# Mutating a nanobody against an XRE family regulator

The starting design is a nanobody modelled against an XRE family transcriptional regulator from Allochromatium vinosum. All structures and binding effects described here are computed, and none has been measured.

Target sequence: MLHARLKSARIARDLSQAQVATALDLSQGFVSKLESGDKTPSVELLQKLAKLYEVTESHLLGSTIEGSGDESSGSKTPAEIIALLLDPNLPSGLRALAEDPTINALKITLQEWRMLCSIALPREIDKAGYIQILLAIRGVLGS

Starting nanobody: QVQLVESGGGLVQPGRSLRLSCAASGYTLSGKLVAWYRQAPGKQRELVASILNGDMISYADSVKGRFTISRDNGKNTVYLQMNSLKPEDTAVYYCNVRSGEYWGQGTQVTVSS

Residues are numbered sequentially along each chain, not by an antibody scheme. The nanobody's Leu33 (CDR1), Leu47 (framework), and Ser50, Met56 and Ser58 (CDR2) cover a nonpolar helical patch running from target Pro78 to Leu86. Its Lys32 and Leu52 rest against target Glu99, which also forms a hydrogen bond involving the Leu33 backbone. In CDR3, Arg98 lies near the like charge of target Arg95.

Each mutant is compared with its parent, the best design so far. Mutations are always in the nanobody.

## 1. Ser50→Met/Ser58→Met

The CDR2 pair Ser50→Met/Ser58→Met is predicted to weaken binding greatly. In the parent, these serines touch target Ile82 and Ala79, respectively, but the mutant has no reliable pose. Methionine suits nonpolar surfaces, yet two long side chains may need more room than this helix leaves.

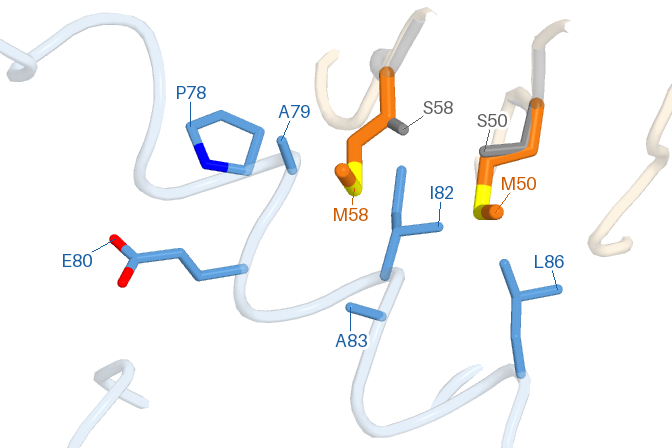
Ser50→Met/Ser58→Met overlaid on the parent's pose near target Ala79 and Ile82, with old side chains gray, new ones orange and target residues blue. Here and below, any dashes link polar atoms that lie close in one sampled model; the text goes by what most predictions agree on, which may be fewer bonds.

## 2. Ser58→Ile

Ser58→Ile alone ranks far worse. The serine's contact with target Ala79 gives way to an uncertain binding mode, suggesting that a bulky, branched side chain fits poorly here.

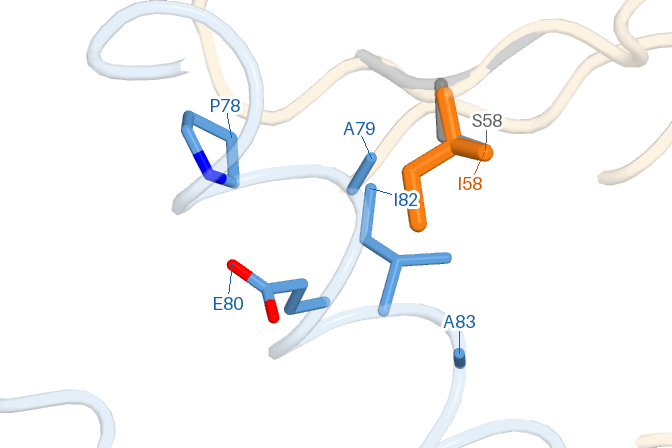
Ser58→Ile overlaid on the parent's pose near target Ala79 and Ile82.

## 3. Lys32→Tyr

In CDR1, Lys32→Tyr is expected to reduce affinity sharply. Lysine lies against target Glu99, whereas the tyrosine mutant cannot be placed with confidence. A rigid, neutral ring probably complements the acidic residue less well than a flexible, positive chain.

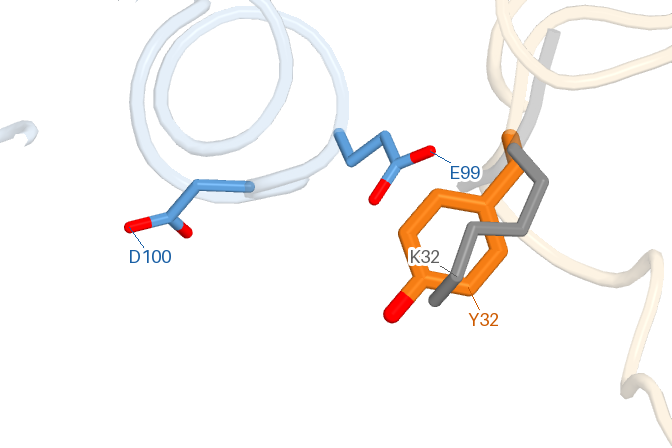
Lys32→Tyr with target Glu99 and Asp100.

## 4. Ser99→Leu

Ser99→Leu, in CDR3, is predicted to destabilize the complex severely. The serine only grazes target Arg95, yet with leucine no dependable pose emerges. Losing so slight a contact does not explain the result.

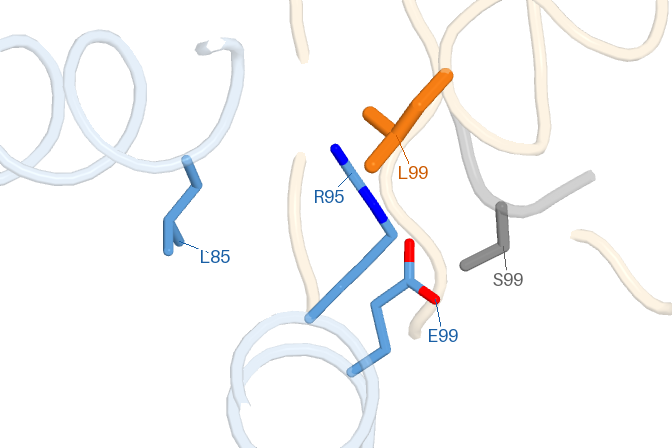
Ser99→Leu overlaid on the parent's pose near target Leu85, Arg95 and Glu99.

## 5. Ser50→Asp/Ser58→Asp

With Ser50→Asp/Ser58→Asp, binding is predicted to diminish greatly. The serines face target Ile82 and Ala79, and the mutant lacks a well-defined pose. Carboxylates in their place would probably have to shed water against nonpolar groups that offer no compensation.

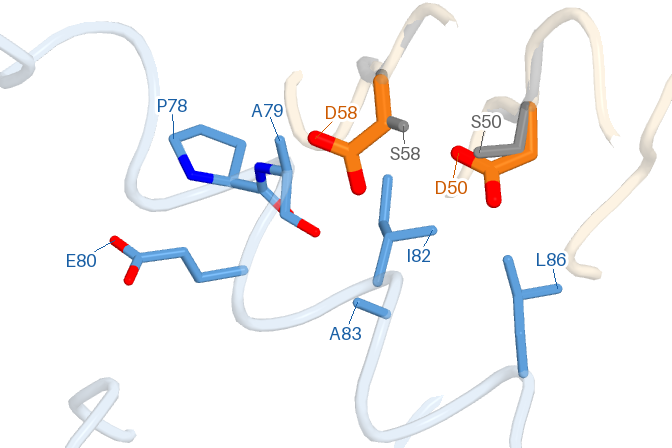
Ser50→Asp/Ser58→Asp overlaid on the parent's pose near target Ala79, Glu80 and Ile82.

## 6. Asn53→His/Asp55→Gly

The CDR2 pair Asn53→His/Asp55→Gly is predicted to strengthen binding greatly, and this mutant becomes the parent. Asn53 only brushes the target, whereas His53 hydrogen-bonds to the backbone of target Ala98 and packs against Glu99, Asp100, Pro101 and Ile103. Its ring offers both a flat face and polar nitrogens, which suits this mixed surface. Position 55 makes no lasting contact before or after.

The pose also shifts. The nanobody's Ile51 and Arg71 reach target Glu66, Arg71 forming a backbone-to-backbone hydrogen bond, while its Leu52 leaves target Ala98. Glycine could help by loosening the loop or removing a charge, so neither mutation can take sole credit.

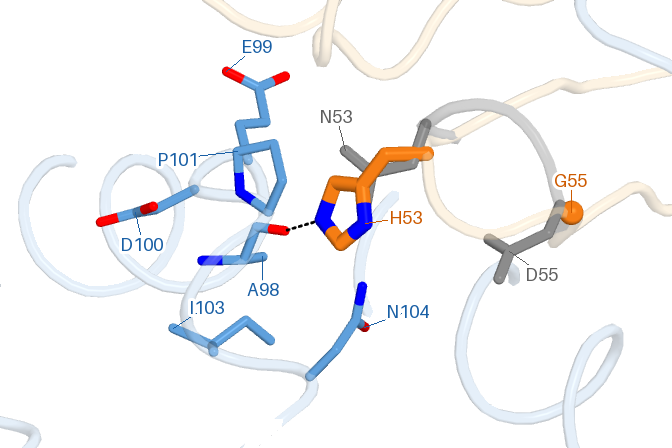
Asn53→His/Asp55→Gly near target Ala98 to Pro101, Ile103 and Asn104, with the earlier nanobody overlaid on the mutant's pose.

## 7. Gly31→Leu/Leu33→Tyr

Gly31→Leu/Leu33→Tyr, in CDR1, ranks far below the parent. Gly31 scarcely meets target Glu99, but Leu33 packs against target Leu85 and Leu86. The mutant has no convincing pose. Tyrosine may disrupt that nonpolar fit, although the added leucine could also be responsible.

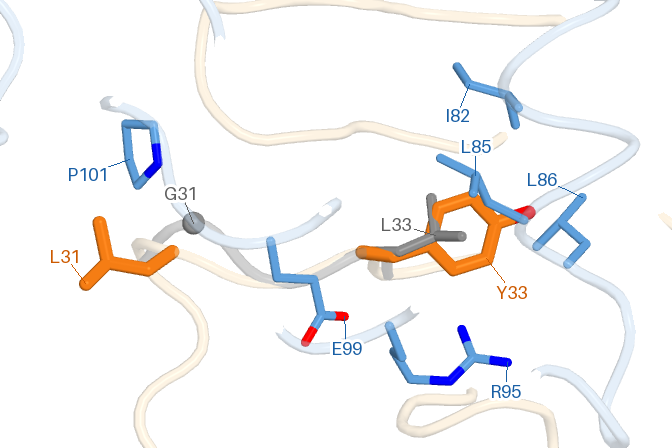
Gly31→Leu/Leu33→Tyr overlaid on the parent's pose near target Leu85, Leu86, Glu99 and Pro101.

## 8. Gly31→Lys

Gly31→Lys is expected to reduce affinity. The lysine reaches target Pro101, and neighboring Lys32 gains a salt bridge to target Glu99. However, the Leu33 backbone loses its hydrogen bond to that glutamate, and target Glu66 loses both its Ile51 contact and its backbone bond to Arg71. The losses apparently outweigh the gains.

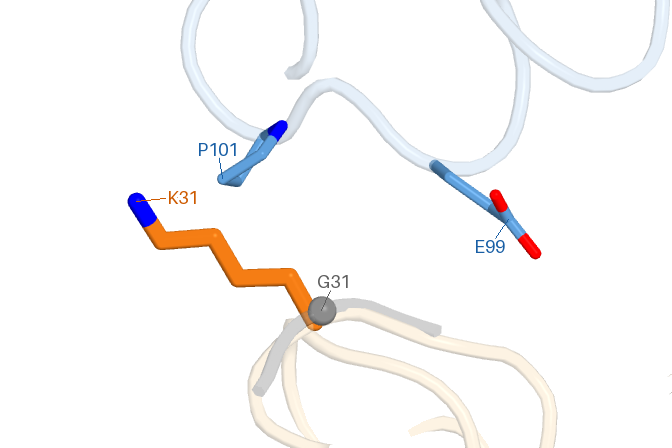
Gly31→Lys with target Glu99 and Pro101.

## 9. Leu52→Phe

For Leu52→Phe in CDR2, the prediction is much weaker binding. Leucine rests on target Glu99, while phenylalanine leaves the pose unresolved. Both are hydrophobic, so the ring's size or shape is the likelier problem.

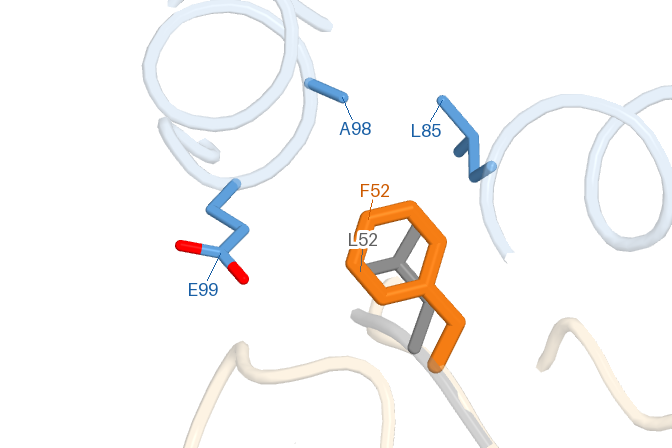
Leu52→Phe with target Leu85, Ala98 and Glu99.

## 10. Gly31→Asn/Lys32→Ala

Gly31→Asn/Lys32→Ala is predicted to destabilize the complex. Asn31 gains contact with target Pro101, but Ala32 hardly reaches target Glu99, where lysine sits in the parent. The nanobody's Ile51 and Arg71 also disengage from target Glu66. Either mutation could underlie the decline.

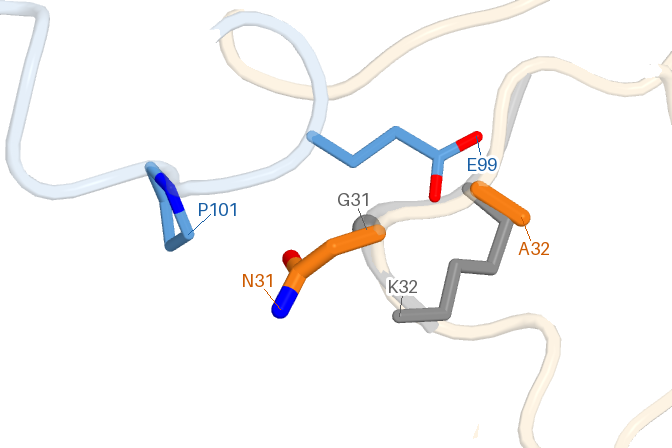
Gly31→Asn/Lys32→Ala with target Glu99 and Pro101.

## 11. His53→Trp

His53→Trp ranks about level with the parent, so histidine stays. Tryptophan keeps the hydrogen bond to the target's Ala98 backbone and the packing on Glu99, Pro101 and Ile103, trading Asp100 for Asn104. Both rings carry an NH donor, which may matter more here than their size.

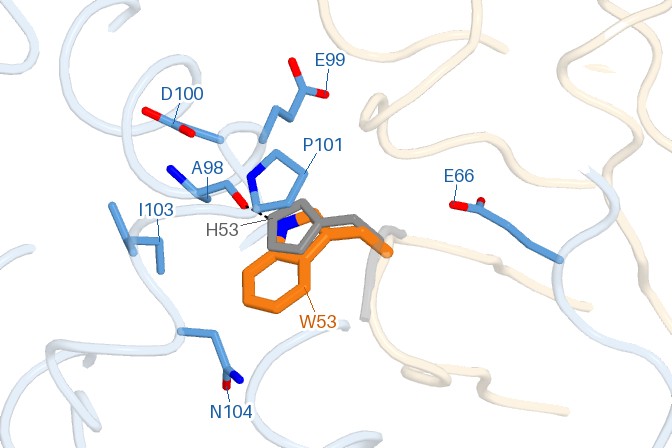
His53→Trp with target Ala98 to Pro101, Ile103 and Asn104.

## 12. Lys32→Pro/Leu52→Arg

Lys32→Pro/Leu52→Arg is predicted to diminish binding severely. Both original residues touch target Glu99, and the mutant finds no credible pose. Arginine could in principle pair with the glutamate, but it may fit badly, or proline may distort the backbone beside Leu33.

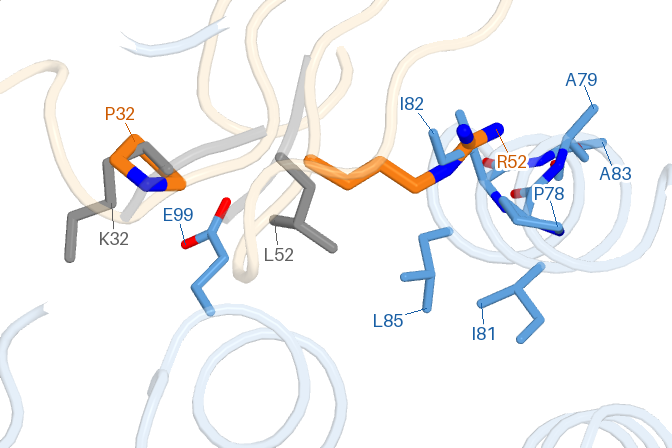
Lys32→Pro/Leu52→Arg overlaid on the parent's pose near target Ile82, Leu85 and Glu99.

## 13. Gly31→Ala

Gly31→Ala is predicted to boost binding and is carried forward. Where glycine only skims target Glu99, alanine packs against target Pro101, at the cost of the Ile51 contact with target Glu66. Lysine and asparagine also reach the proline, so that contact alone cannot explain the gain. A methyl group seems small enough to make it while sparing the backbone bond between Arg71 and target Glu66.

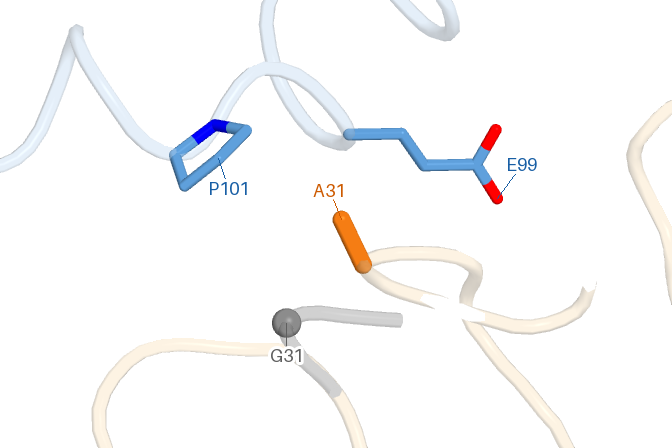
Gly31→Ala with target Glu99 and Pro101.

## 14. Lys32→Leu/His53→Ile

The combination Lys32→Leu/His53→Ile ranks far worse. It removes the positive charge beside target Glu99 and the ring that bonds to the target's Ala98 backbone, and no trustworthy pose remains. Aliphatic side chains can supply neither feature, though the two effects cannot be separated.

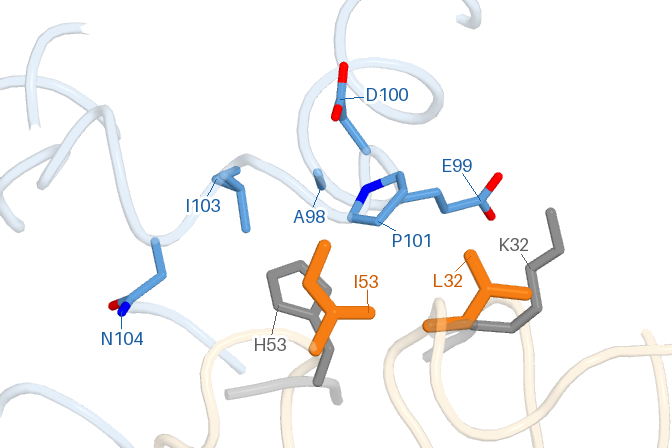
Lys32→Leu/His53→Ile with target Ala98, Glu99, Pro101 and Ile103.

## 15. Ser50→Asp

By itself, Ser50→Asp is expected to reduce affinity greatly. In this parent, the serine only lightly touches target Ile82 and Leu86, yet aspartate leaves the binding mode in doubt. Even a lightly contacting position may be too enclosed by nonpolar groups to accept a charge.

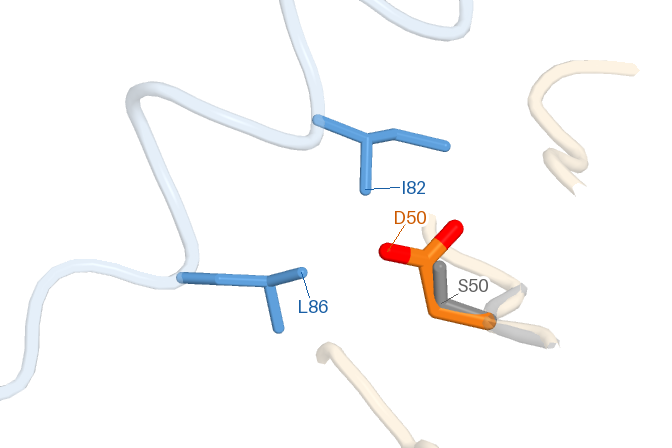
Ser50→Asp overlaid on the parent's pose near target Ile82 and Leu86.

## 16. Ser99→Gln

Ser99→Gln is predicted to stabilize the complex, making this mutant the parent. Serine now packs on target Arg95. Glutamine keeps that contact, adds target Leu86 and Asp87, and hydrogen-bonds to the backbone of target Leu85. Its length and polar tip plausibly suit this helix end, where leucine's side chain could offer no hydrogen bond.

Elsewhere, the nanobody's Leu33 and Ser50 settle against target Ile82, and Ile51 regains target Glu66. Its Arg98 gives up a hydrogen bond to the target's Leu86 backbone, along with packing on Leu86 and Pro88.

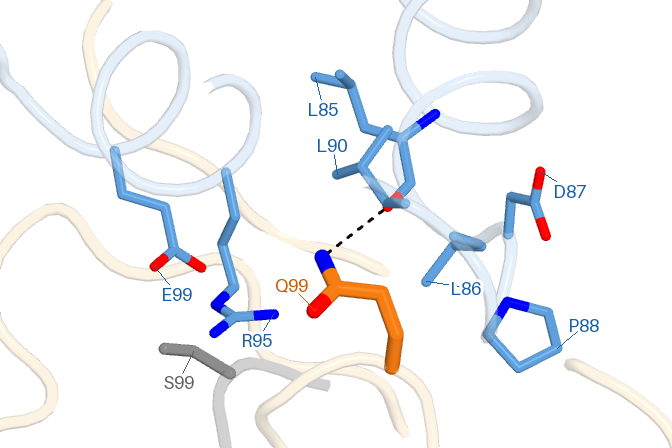
Ser99→Gln near target Leu85, Leu86, Asp87 and Arg95, with the earlier nanobody overlaid on the mutant's pose.

## 17. Gln99→Trp

Gln99→Trp is predicted to weaken binding. Tryptophan retains the bond to the target's Leu85 backbone and exchanges Asp87 for Pro88, Leu90 and Glu99, while the nanobody's Tyr59 gains target Glu71. However, Leu33 and Ser50 lose target Ile82, and Ser70 loses target Gly67. The large ring may win local contacts at the expense of the wider fit.

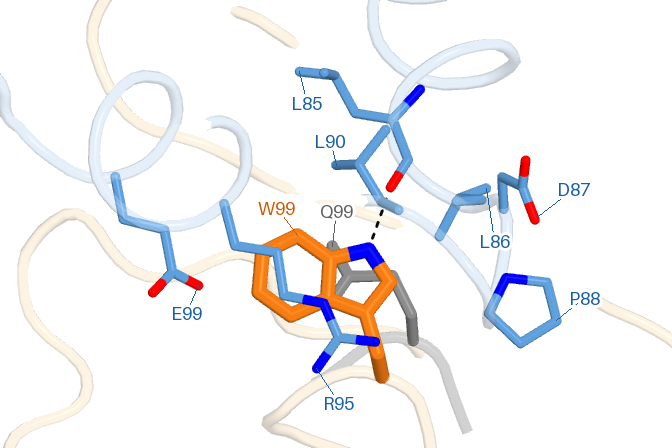
Gln99→Trp with target Leu85 to Pro88, Leu90, Arg95 and Glu99.

## 18. Tyr27→Arg/Gly54→Ser

Tyr27→Arg/Gly54→Ser ranks much worse. Tyr27 in CDR1 and Gly54 in CDR2 make only glancing contact with target Glu99 and Asn104, respectively, yet the mutant cannot be reliably positioned. These contacts do not account for the result; altered loop shapes are one possibility.

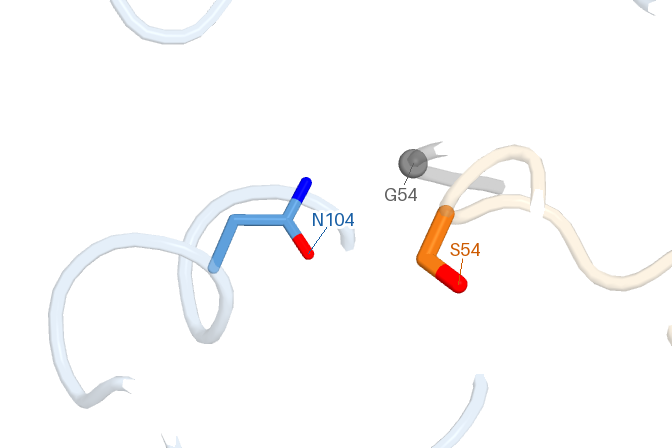
Gly54→Ser overlaid on the parent's pose near target Asn104.

## The resulting design

The best design is mutant 16, which carries Gly31→Ala/Asn53→His/Asp55→Gly/Ser99→Gln. It ranks far better than the starting nanobody, and its interface is predicted with confidence.

Final nanobody: QVQLVESGGGLVQPGRSLRLSCAASGYTLSAKLVAWYRQAPGKQRELVASILHGGMISYADSVKGRFTISRDNGKNTVYLQMNSLKPEDTAVYYCNVRQGEYWGQGTQVTVSS

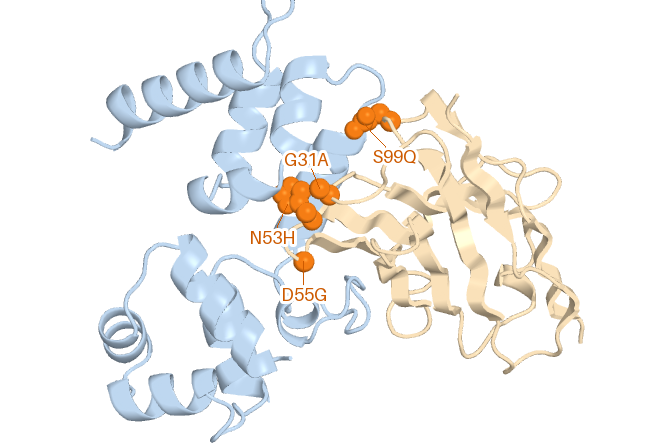
The whole final complex, with the target pale blue, the nanobody pale orange and side chains that differ from the start as orange spheres.

## What the target wants from a binder

On the target's Pro78 to Leu86 patch, the predictions favor nonpolar packing by nanobody Leu33, Leu47 and Met56, with small, neutral residues at 50 and 58. Aspartate at 50 and isoleucine at 58 each rank far worse.

Around target Ala98 to Asn104, they favor alanine at nanobody position 31, lysine at 32, leucine at 52 and a hydrogen-bonding ring at 53, tested together with glycine at 55. At nanobody position 99, glutamine is preferred, reaching the target's Leu85 backbone with less bulk than tryptophan. The framework contributes too, with Ser70 to Asn73 lying along the target's Thr64 to Gly67 loop.

The main things to avoid are charge against the nonpolar patch, aromatic replacements at 32 or 52, and large side chains that gain local contacts while loosening packing or backbone hydrogen bonds elsewhere.